# A nanobody against a MarR family regulator

A tyrosine just beyond a pair of glutamates was the landmark of this site, a largely helical and rather acidic surface on a MarR family transcriptional regulator from Alphaproteobacteria. The binder was a 124-residue nanobody. All the structures and binding effects described here were inferred by computation, and none was observed experimentally.

Target sequence: MATDDAPIRPRSLGRQLNFAAGACTAMCNARLAAYDLTLPQWVVLSALWQRDGLTVGEIAEYSGNNIPATSRILDRMVEKDLVQREVDDRDRRAVRVCLAEAGRVLRPLETFHERVNDTLLEGFTQREAELLYALLARVEDRALGWSAE

Starting nanobody: QVQLVESVGGLVQPGDSLRLSCAASGPPFLRYSFAWFRQVPGKEREFVSHINWAGRANYADSVEGRFTISRDSAKRTVYLQMNTLAPEDTAAYYCAAVSQYLSLDYLPLGVLSWGQGTLVTVSS

Backbone model:
Amino acid sequence: MATDDAPIRPRSLGRQLNFAAGACTAMCNARLAAYDLTLPQWVVLSALWQRDGLTVGEIAEYSGNNIPATSRILDRMVEKDLVQREVDDRDRRAVRVCLAEAGRVLRPLETFHERVNDTLLEGFTQREAELLYALLARVEDRALGWSAE
Amino acid sequence: QVQLVESVGGLVQPGDSLRLSCAASGPPFLRYSFAWFRQVPGKEREFVSHINWAGRANYADSVEGRFTISRDSAKRTVYLQMNTLAPEDTAAYYCAAVSQYLSLDYLPLGVLSWGQGTLVTVSS
Repeated sequence: MATDDAPIRPRSLGRQLNFAAGACTAMCNARLAAYDLTLPQWVVLSALWQRDGLTVGEIAEYSGNNIPATSRILDRMVEKDLVQREVDDRDRRAVRVCLAEAGRVLRPLETFHERVNDTLLEGFTQREAELLYALLARVEDRALGWSAE
Repeated sequence: QVQLVESVGGLVQPGDSLRLSCAASGPPFLRYSFAWFRQVPGKEREFVSHINWAGRANYADSVEGRFTISRDSAKRTVYLQMNTLAPEDTAAYYCAAVSQYLSLDYLPLGVLSWGQGTLVTVSS
């Protein structure tokens, strides 16, 4: 009596990537909540812990966000004393983003991604994990390099 | 797809210095790590140096202390300064764009784009 006429799921790489990324983001946000951080804020800090004094454009490029989205994230981080904007002494039209006190105190989270990786890659061989990184990089490069030239 | 173009290499004497450059075009420069490889005919390409987005560098043992890799985001260019060159450094040198997530142990697998290569000859 049951007719199981379920629709065929299209095999979509983009859909699969979106679902995996969404689950990872939700887990990261849940873990970072104890530090009053979100994943986008952690990403900004992860750049500044490596090289302080980045421009908004450099942060946007690093994080894969556009300038307006990056600015909104930074505004919230200024409110939390995580970062501050400083005018470049050599070029007064250049604005640099530097760690503020709360952002410097949180530097032990520099390795947060390693703990996340341990969770996500549990049960993978090292060869499987490295191949996954390489294949994802190839997919991203193809997408970033596409244009209507 | 990121495009890479190396500078012209050269013929030099032992002990000389030479600087290679590699211009990158296409996707955002800061999304990539970069590496230099070299190849002697009949052998596999060998790793020379790597630099991540923040400027942290790694070197093969054979060149550490003599070669310096650097990057300039404003010029979208990667450099390899080669000092104290020896005949053993004679090779075709290739610039490579690499994902910043890939382990150095897996570099040849994860190279996203190669330059055309440029010949460096150190005469004996």

Numbering runs sequentially along each chain, without an antibody scheme. In the starting model, the binder's CDR1 spanned two parts of the target, one around Glu58 and Glu61 and the other from Glu140 to Leu144. Trp53 of CDR2 lay against the target's Tyr62 and its neighbors, while CDR3 followed the helix from Glu130 to Asp141. In each round, a script mutated the best design so far, the incumbent, and the variant was compared with it.

## Round 1: P27H, A54W, Y106G

The predicted effect of P27H, A54W and Y106G was strongly unfavorable. In the incumbent, Pro27 of CDR1 had rested on the target's Leu144, Ala54 of CDR2 on Gln50, and Tyr106 of CDR3 on Glu130. The variant could not be placed reliably. Losing a rigid proline, crowding Gln50 and removing an aromatic ring were all plausible causes.

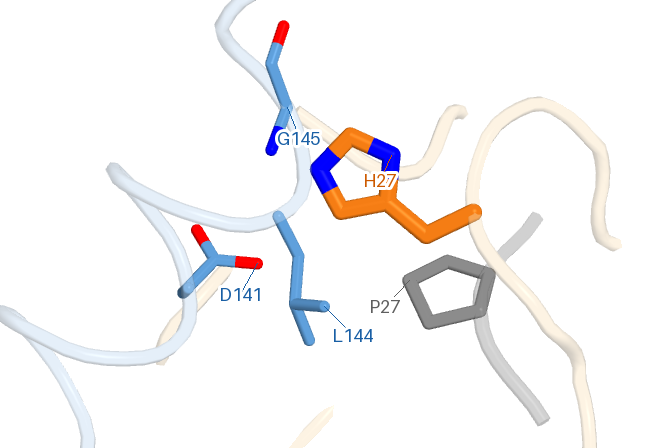
P27H near the target's Asp141, Leu144 and Gly145, with the old side chain gray, the new one orange and target residues blue. The close-ups each come from a single predicted structure, whose polar contacts are dashed; the text counts only contacts that most of the models share.

## Round 2: N52K, G110A, L112I

Following N52K, G110A and L112I, the binder was predicted to bind about as strongly as before, and the incumbent stayed. In CDR3, Leu112 had covered the target's Ala137, Arg138 and Asp141, whereas isoleucine kept only Asp141. Lys52 in CDR2 lost the asparagine's faint touch on Gln50, and position 110 remained out of contact.

Elsewhere, the binder's Ser103 lost its backbone hydrogen bond to Glu130, but Gln1 and Val2 engaged Asp141 and Leu102 met Tyr133. Gains and losses may have cancelled.

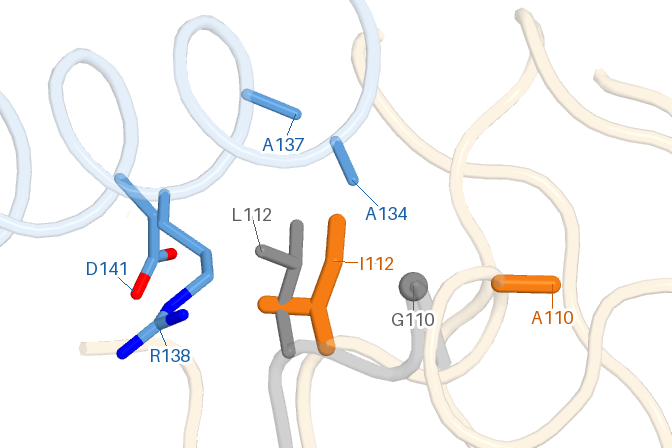
L112I and G110A, with the target's Ala134, Ala137, Arg138 and Asp141.

## Round 3: R31N, L109Y

The binder was changed by R31N and L109Y, and predicted binding was impaired. Arg31 in CDR1 had formed a salt bridge with the target's Glu140, which a short, neutral asparagine could not reproduce. Leu109 in CDR3 had made no lasting contact. The lost charge was the likelier culprit, though no dependable complex emerged to check this against.

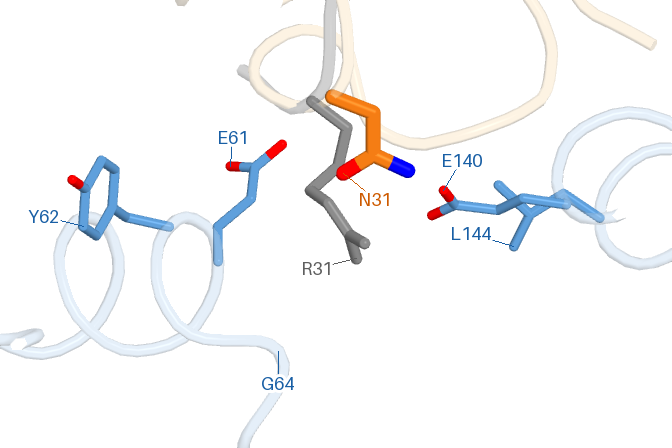
R31N, with the target's Glu61, Tyr62, Glu140 and Leu144.

## Round 4: P28A, S33A

It seemed from the prediction that the P28A, S33A variant bound more strongly, and it became the incumbent. Pro28 in CDR1 had simply leaned on the target's Glu61, while Ala28 formed a backbone hydrogen bond to it. Unlike proline, alanine has an amide hydrogen to offer a carboxylate, which may explain the new bond. Position 33 stayed out of contact.

The binder's framework Arg76 also gained a salt bridge to Glu61, Leu102 settled against Tyr133, and Ser103 gained a hydrogen bond to Glu130. Neither mutation could be credited alone.

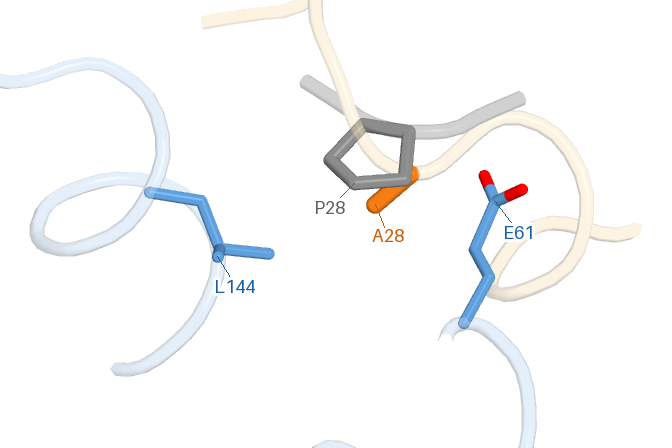
P28A beside the target's Glu61 and Leu144.

## Round 5: A54E, S99F, Y106P

Frankly, the A54E, S99F, Y106P mutant looked like a long step backward in predicted binding. Ala54 had sat against the target's Gln50, Ser99 of CDR3 had grazed Ala137, and Tyr106 had lain on Gln126 and Glu130. No trustworthy pose was found. Phenylalanine may have been too large for the space by Ala137, although an added acid and a proline in place of the tyrosine were also suspect.

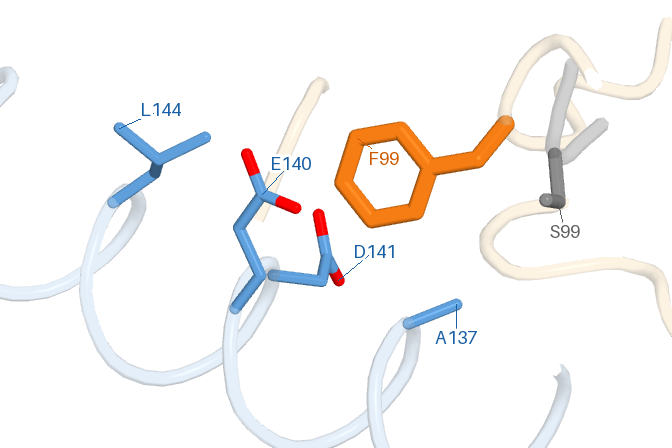
S99F, with the target's Ala137, Glu140, Asp141 and Leu144.

## Round 6: A28P, L102Y, L112V

Carrying A28P, L102Y and L112V, the binder was expected to bind far worse than the incumbent, and its placement became uncertain. Restoring proline removed the backbone donor at position 28, which had bonded to the target's Glu61. In CDR3, tyrosine added bulk where Leu102 had fitted against Tyr133 and Ala134, and valine shortened the side chain that had spanned Ala137, Arg138 and Asp141. Any of these could have contributed.

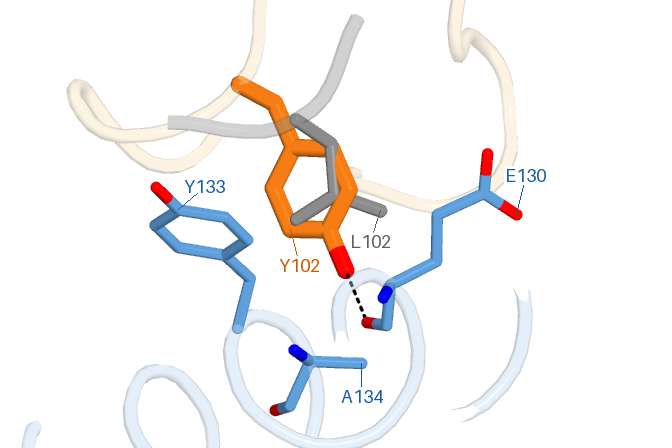
L102Y, with the target's Glu130, Tyr133 and Ala134.

## Round 7: Y101E, L109K

The computed effect of Y101E and L109K, both in CDR3, was favorable, and the pair was carried forward. Glu101 lay against the target's Tyr133 as the tyrosine had, so that contact did not require a ring. Leu109 had by now come to rest on Glu130, Leu131 and Ala134, but lysine made no stable contact.

The binder's Tyr106 gained Ala134 and left Gln126, Leu102 left Tyr133, and Ser103 lost its hydrogen bond to Glu130. These contacts did not explain the improvement.

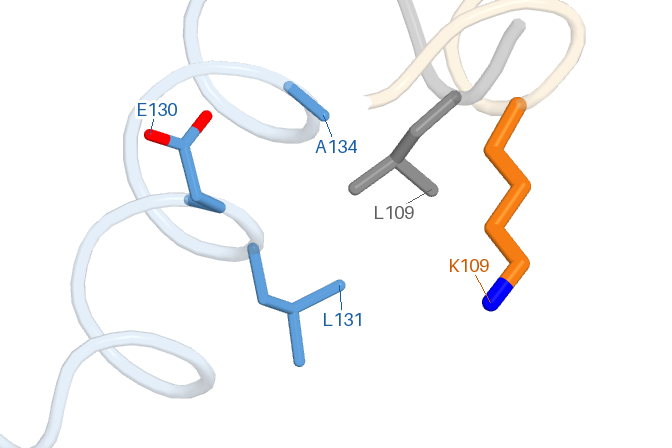
L109K, with the target's Glu130, Leu131 and Ala134.

## Round 8: R31H, A54Q, S103Y

Following R31H, A54Q and S103Y, the binder was predicted to bind much more weakly, with no credible pose. Besides pairing with the target's Glu140, Arg31 had been lying against Tyr62 and hydrogen bonding to its backbone. Histidine, shorter and mostly uncharged, probably could not do all this. The other mutations enlarged residues that had only brushed the target, Ala54 at Gln50 and Arg51, and Ser103 at Glu130.

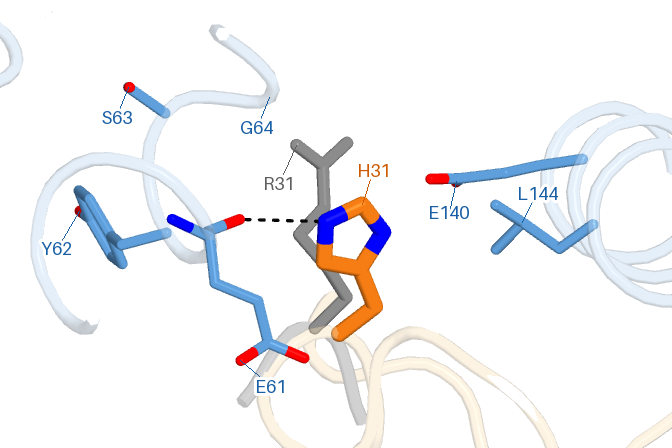
R31H, with the target's Glu61, Tyr62, Glu140 and Leu144.

## Round 9: Q100N, D105E, V111I

The binder received Q100N, D105E and V111I, and predicted binding was enhanced, making this the new incumbent. Each mutation added or removed a single methylene in CDR3, and none of these positions held a persistent target contact before or after. The visible gain was in CDR1, where Arg31 now also touched the target's Leu144. An indirect effect through loop shape was possible, but the contacts left the cause open.

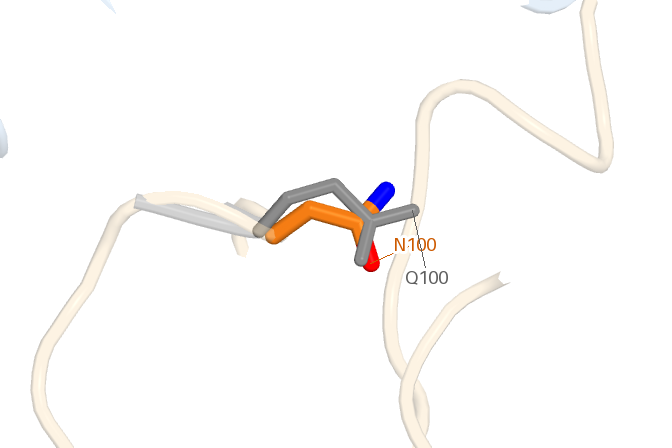
Q100N, with no target residue close enough to be drawn.

## Round 10: R31K, S103L

It appeared that the R31K, S103L variant bound less strongly than the modelled incumbent. Lys31 kept the salt bridge to the target's Glu140 but lost the hydrogen bond to the Tyr62 backbone and the packing against Tyr62 and Leu144. Leu103 only skimmed Glu130, as serine had. This suggested that charge alone was not enough at position 31, where arginine's flat guanidinium group can both pack and donate hydrogen bonds in several directions.

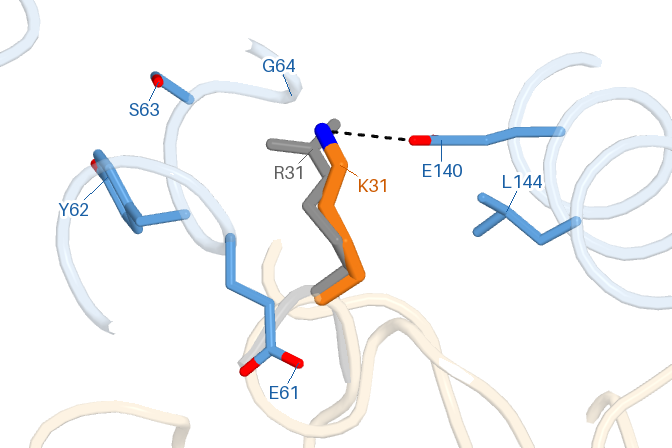
R31K, with the target's Glu61, Tyr62, Glu140 and Leu144.

## Round 11: P27T, W53R

In the prediction, the P27T, W53R mutant looked like a severe setback, and it did not dock convincingly. Pro27 had been only marginally in touch with the target's Leu144. Trp53, however, had nestled among Ala47, Gln50, Arg51, Leu54 and Tyr62, hydrogen bonding to Gln50 and, through backbone, to Arg51. Arginine would replace a broad indole with a flexible cation beside the target's own arginine, so W53R was the more likely cause.

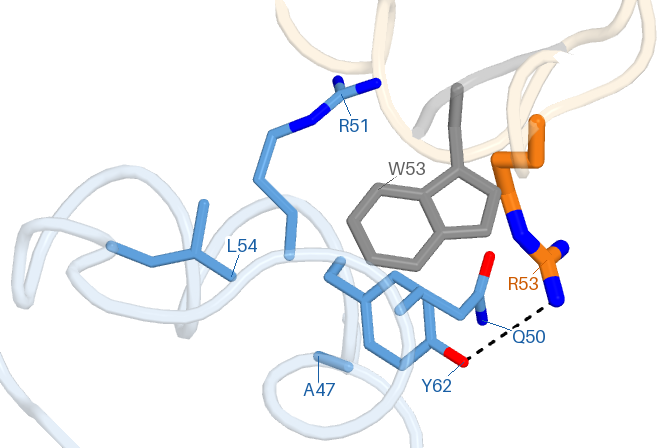
W53R among the target's Ala47, Gln50, Arg51, Leu54 and Tyr62.

## Round 12: P27R, R31L

With P27R and R31L, the binder was computed to bind far worse than the incumbent. Arg27 lost the proline's slight contact with the target's Leu144 and found no steady partner. Leu31 merely grazed Glu61, Glu140 and Leu144, without the salt bridge or the bond to Tyr62, and the binder's Trp53 slipped off Arg51. An arginine elsewhere in CDR1 apparently could not stand in for the one at position 31.

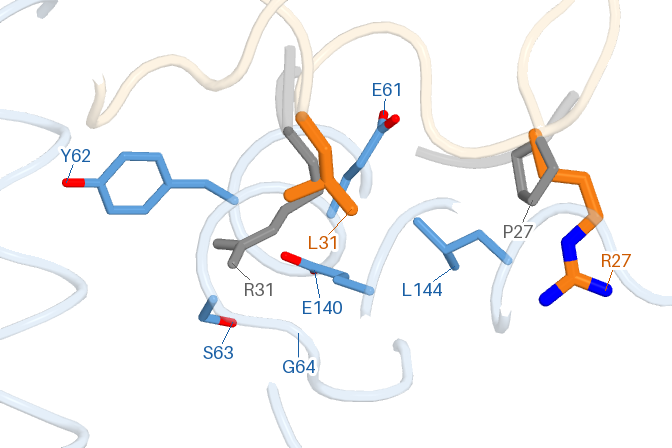
R31L and P27R, with the target's Glu61, Tyr62, Glu140 and Leu144.

## Round 13: Y32F, E101M, S103W

The modelled effect of Y32F, E101M and S103W on binding was sharply unfavorable. Tyr32 in CDR1 had hydrogen bonded to the target's Asp141 and packed against it and Leu144. Phenylalanine, lacking the hydroxyl, scarcely reached Asp141. Met101 had only a tenuous hold on Tyr133, and Trp103 lost even the serine's light touch on Glu130.

The binder's Leu102 regained Tyr133, but Ala28 and Arg31 both left Leu144. The loosening was too widespread to pin on one mutation.

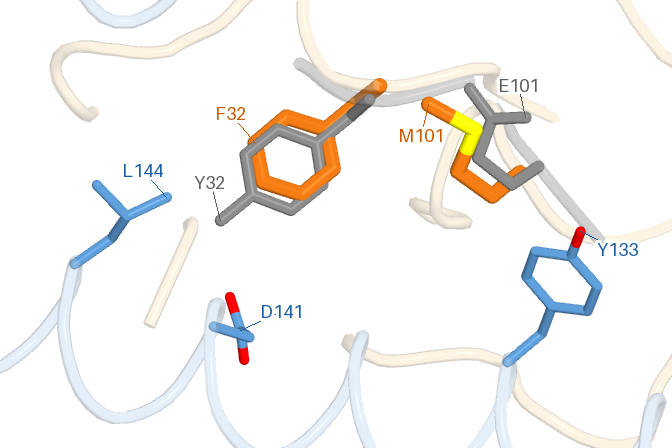
Y32F and E101M, with the target's Tyr133, Asp141 and Leu144.

## Round 14: L30I, L112K

After L30I and L112K, the binder was expected to bind much more weakly, and no reliable arrangement was found. Leu30 in CDR1 had lain across the target's Glu58 and Glu61, with a backbone hydrogen bond to Glu61. Isoleucine branches nearer the backbone and might have disturbed that fit. Lys112 put a positive charge where leucine had covered Ala137, Arg138 and Asp141, perhaps too near Arg138.

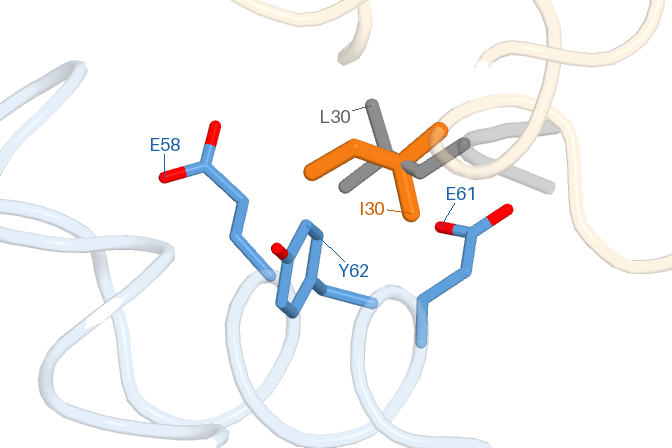
L30I, with the target's Glu58, Glu61 and Tyr62.

## Round 15: Y32A, S103V, L112M

The binder was altered by Y32A, S103V and L112M, and predicted binding was badly impaired. Ala32 lost the tyrosine's contacts with the target's Asp141 and Leu144. Met112 kept Ala137 and Asp141 but missed Arg138, while Val103 sat more firmly on Glu130 than serine had.

The binder's Ala28 and Arg31 again left Leu144, and Arg31 lost its bond to the Tyr62 backbone. Reduced contact in both loops may have added up, though the individual costs were unclear.

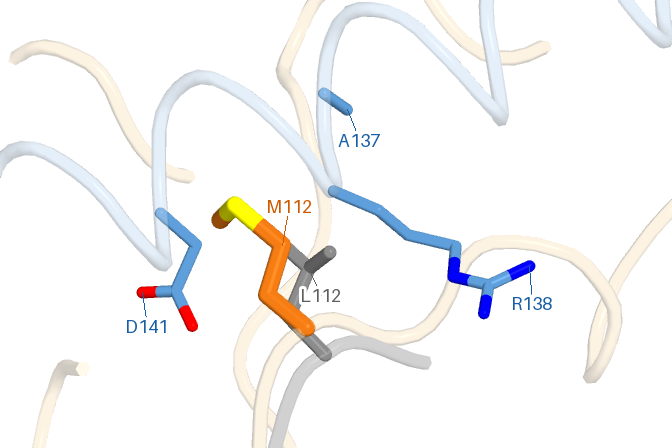
L112M, with the target's Ala137, Arg138 and Asp141.

## Round 16: Y32N, R56P, L102V

The Y32N, R56P, L102V variant seemed, in the model, to bind more strongly, and it replaced the incumbent. Val102 met both the target's Tyr133 and Ala134, where leucine had been touching only Ala134, so a compact side chain may have suited this spot. Position 56 in CDR2 remained out of contact.

Asn32 gave up all the tyrosine's contacts, and Ala28 and Arg31 once more left Leu144. Those losses were therefore tolerable, and could not by themselves explain rounds 13 and 15. Arg31 moved its hydrogen bond from the backbone of Tyr62 to that of Glu61, and Ala54 closed onto Gln50. No single mutation could claim the gain.

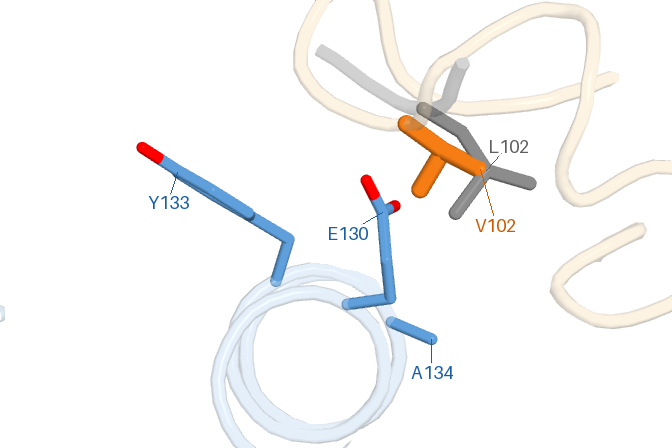
L102V, with the target's Glu130, Tyr133 and Ala134.

## Round 17: E101Y, V102A

Honestly, the E101Y, V102A mutant looked like a major step backward in computed binding, and its position on the target was unresolved. Glu101 had rested on the target's Tyr133, and Val102 on Tyr133 and Ala134. Alanine may have been too small to fill that space. Tyrosine at 101 had been compatible with earlier models, though it had also been replaced in an improving round, so the reversion could have contributed.

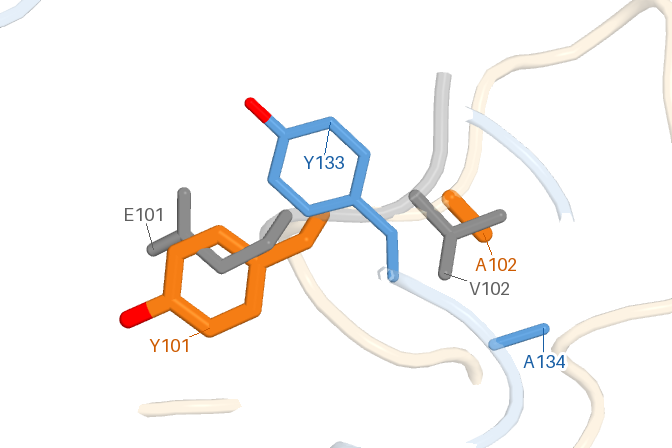
E101Y and V102A beside the target's Tyr133 and Ala134.

## Round 18: N52F, S99L

Bearing N52F and S99L, the binder was predicted to bind far worse than the incumbent. Phe52 lost the asparagine's slight contact with the target's Gln50. Leu99 packed against Ala137, which serine had only grazed, but the binder's Gln1 and Val2 lost their backbone hydrogen bonds to Asp141, and Pro27 left Leu144. As in round 5, extra bulk at position 99 may have pushed the binder away from this helix.

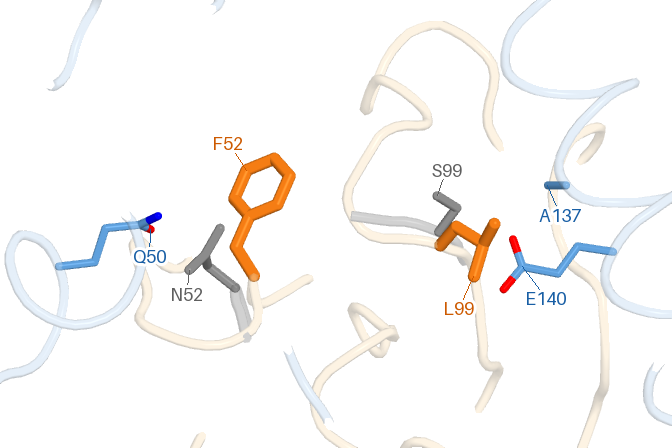
S99L and N52F, with the target's Gln50, Ala137 and Glu140.

## The resulting design

The best design was the one from round 16, carrying P28A, Y32N, S33A, R56P, Q100N, Y101E, L102V, D105E, L109K and V111I. It was predicted to bind far better than the starting nanobody, with a confidently modelled interface.

Final sequence: QVQLVESVGGLVQPGDSLRLSCAASGPAFLRNAFAWFRQVPGKEREFVSHINWAGPANYADSVEGRFTISRDSAKRTVYLQMNTLAPEDTAAYYCAAVSNEVSLEYLPKGILSWGQGTLVTVSS

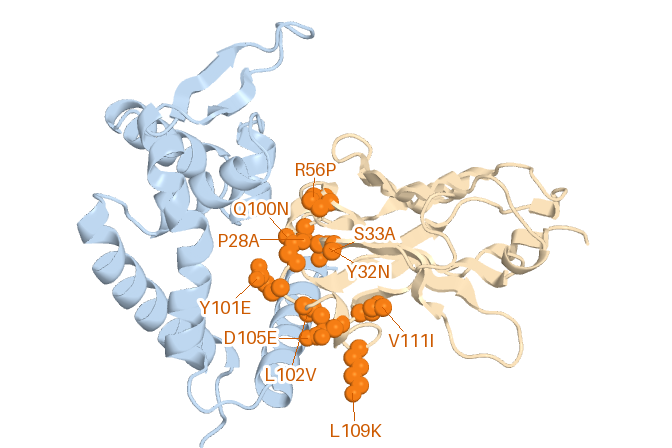
The whole final complex, with the target pale blue, the binder pale orange and the side chains that differ from the start as orange spheres.

## What the predictions favor for this target

Because mutations always came in groups, these preferences were inferences. The most consistent was for arginine at binder position 31, pairing with the target's Glu140 while reaching Glu61 and Tyr62. Every variant that replaced it fared worse, even with lysine. The models also favored a broad aromatic, Trp53, in the patch formed by Ala47, Gln50, Arg51, Leu54 and Tyr62, with a small Ala54 next to it.

The target's acids were largely met by backbone and framework groups. In the final model, Glu61 took backbone hydrogen bonds from the binder's Phe29 and Leu30 and a salt bridge from Arg76. Glu58 was met by Leu30 and Ser73, and Asp141 by the backbone of Gln1 and Val2. Alanine was preferred to proline at position 28, while Pro27 stayed against Leu144 and Tyr32 proved dispensable.

Along the helix facing CDR3, the predictions favored modest aliphatic side chains: Val102 on the target's Tyr133 and Ala134, and Leu112 on Ala137 and Arg138, where isoleucine was the only substitute seen without a penalty. Glu101 served against Tyr133, and Ser103 and Tyr106 against Glu130. They disfavored variants that enlarged positions 54, 99 or 103, removed the ring at 106, or put a positive charge at 53 or 112.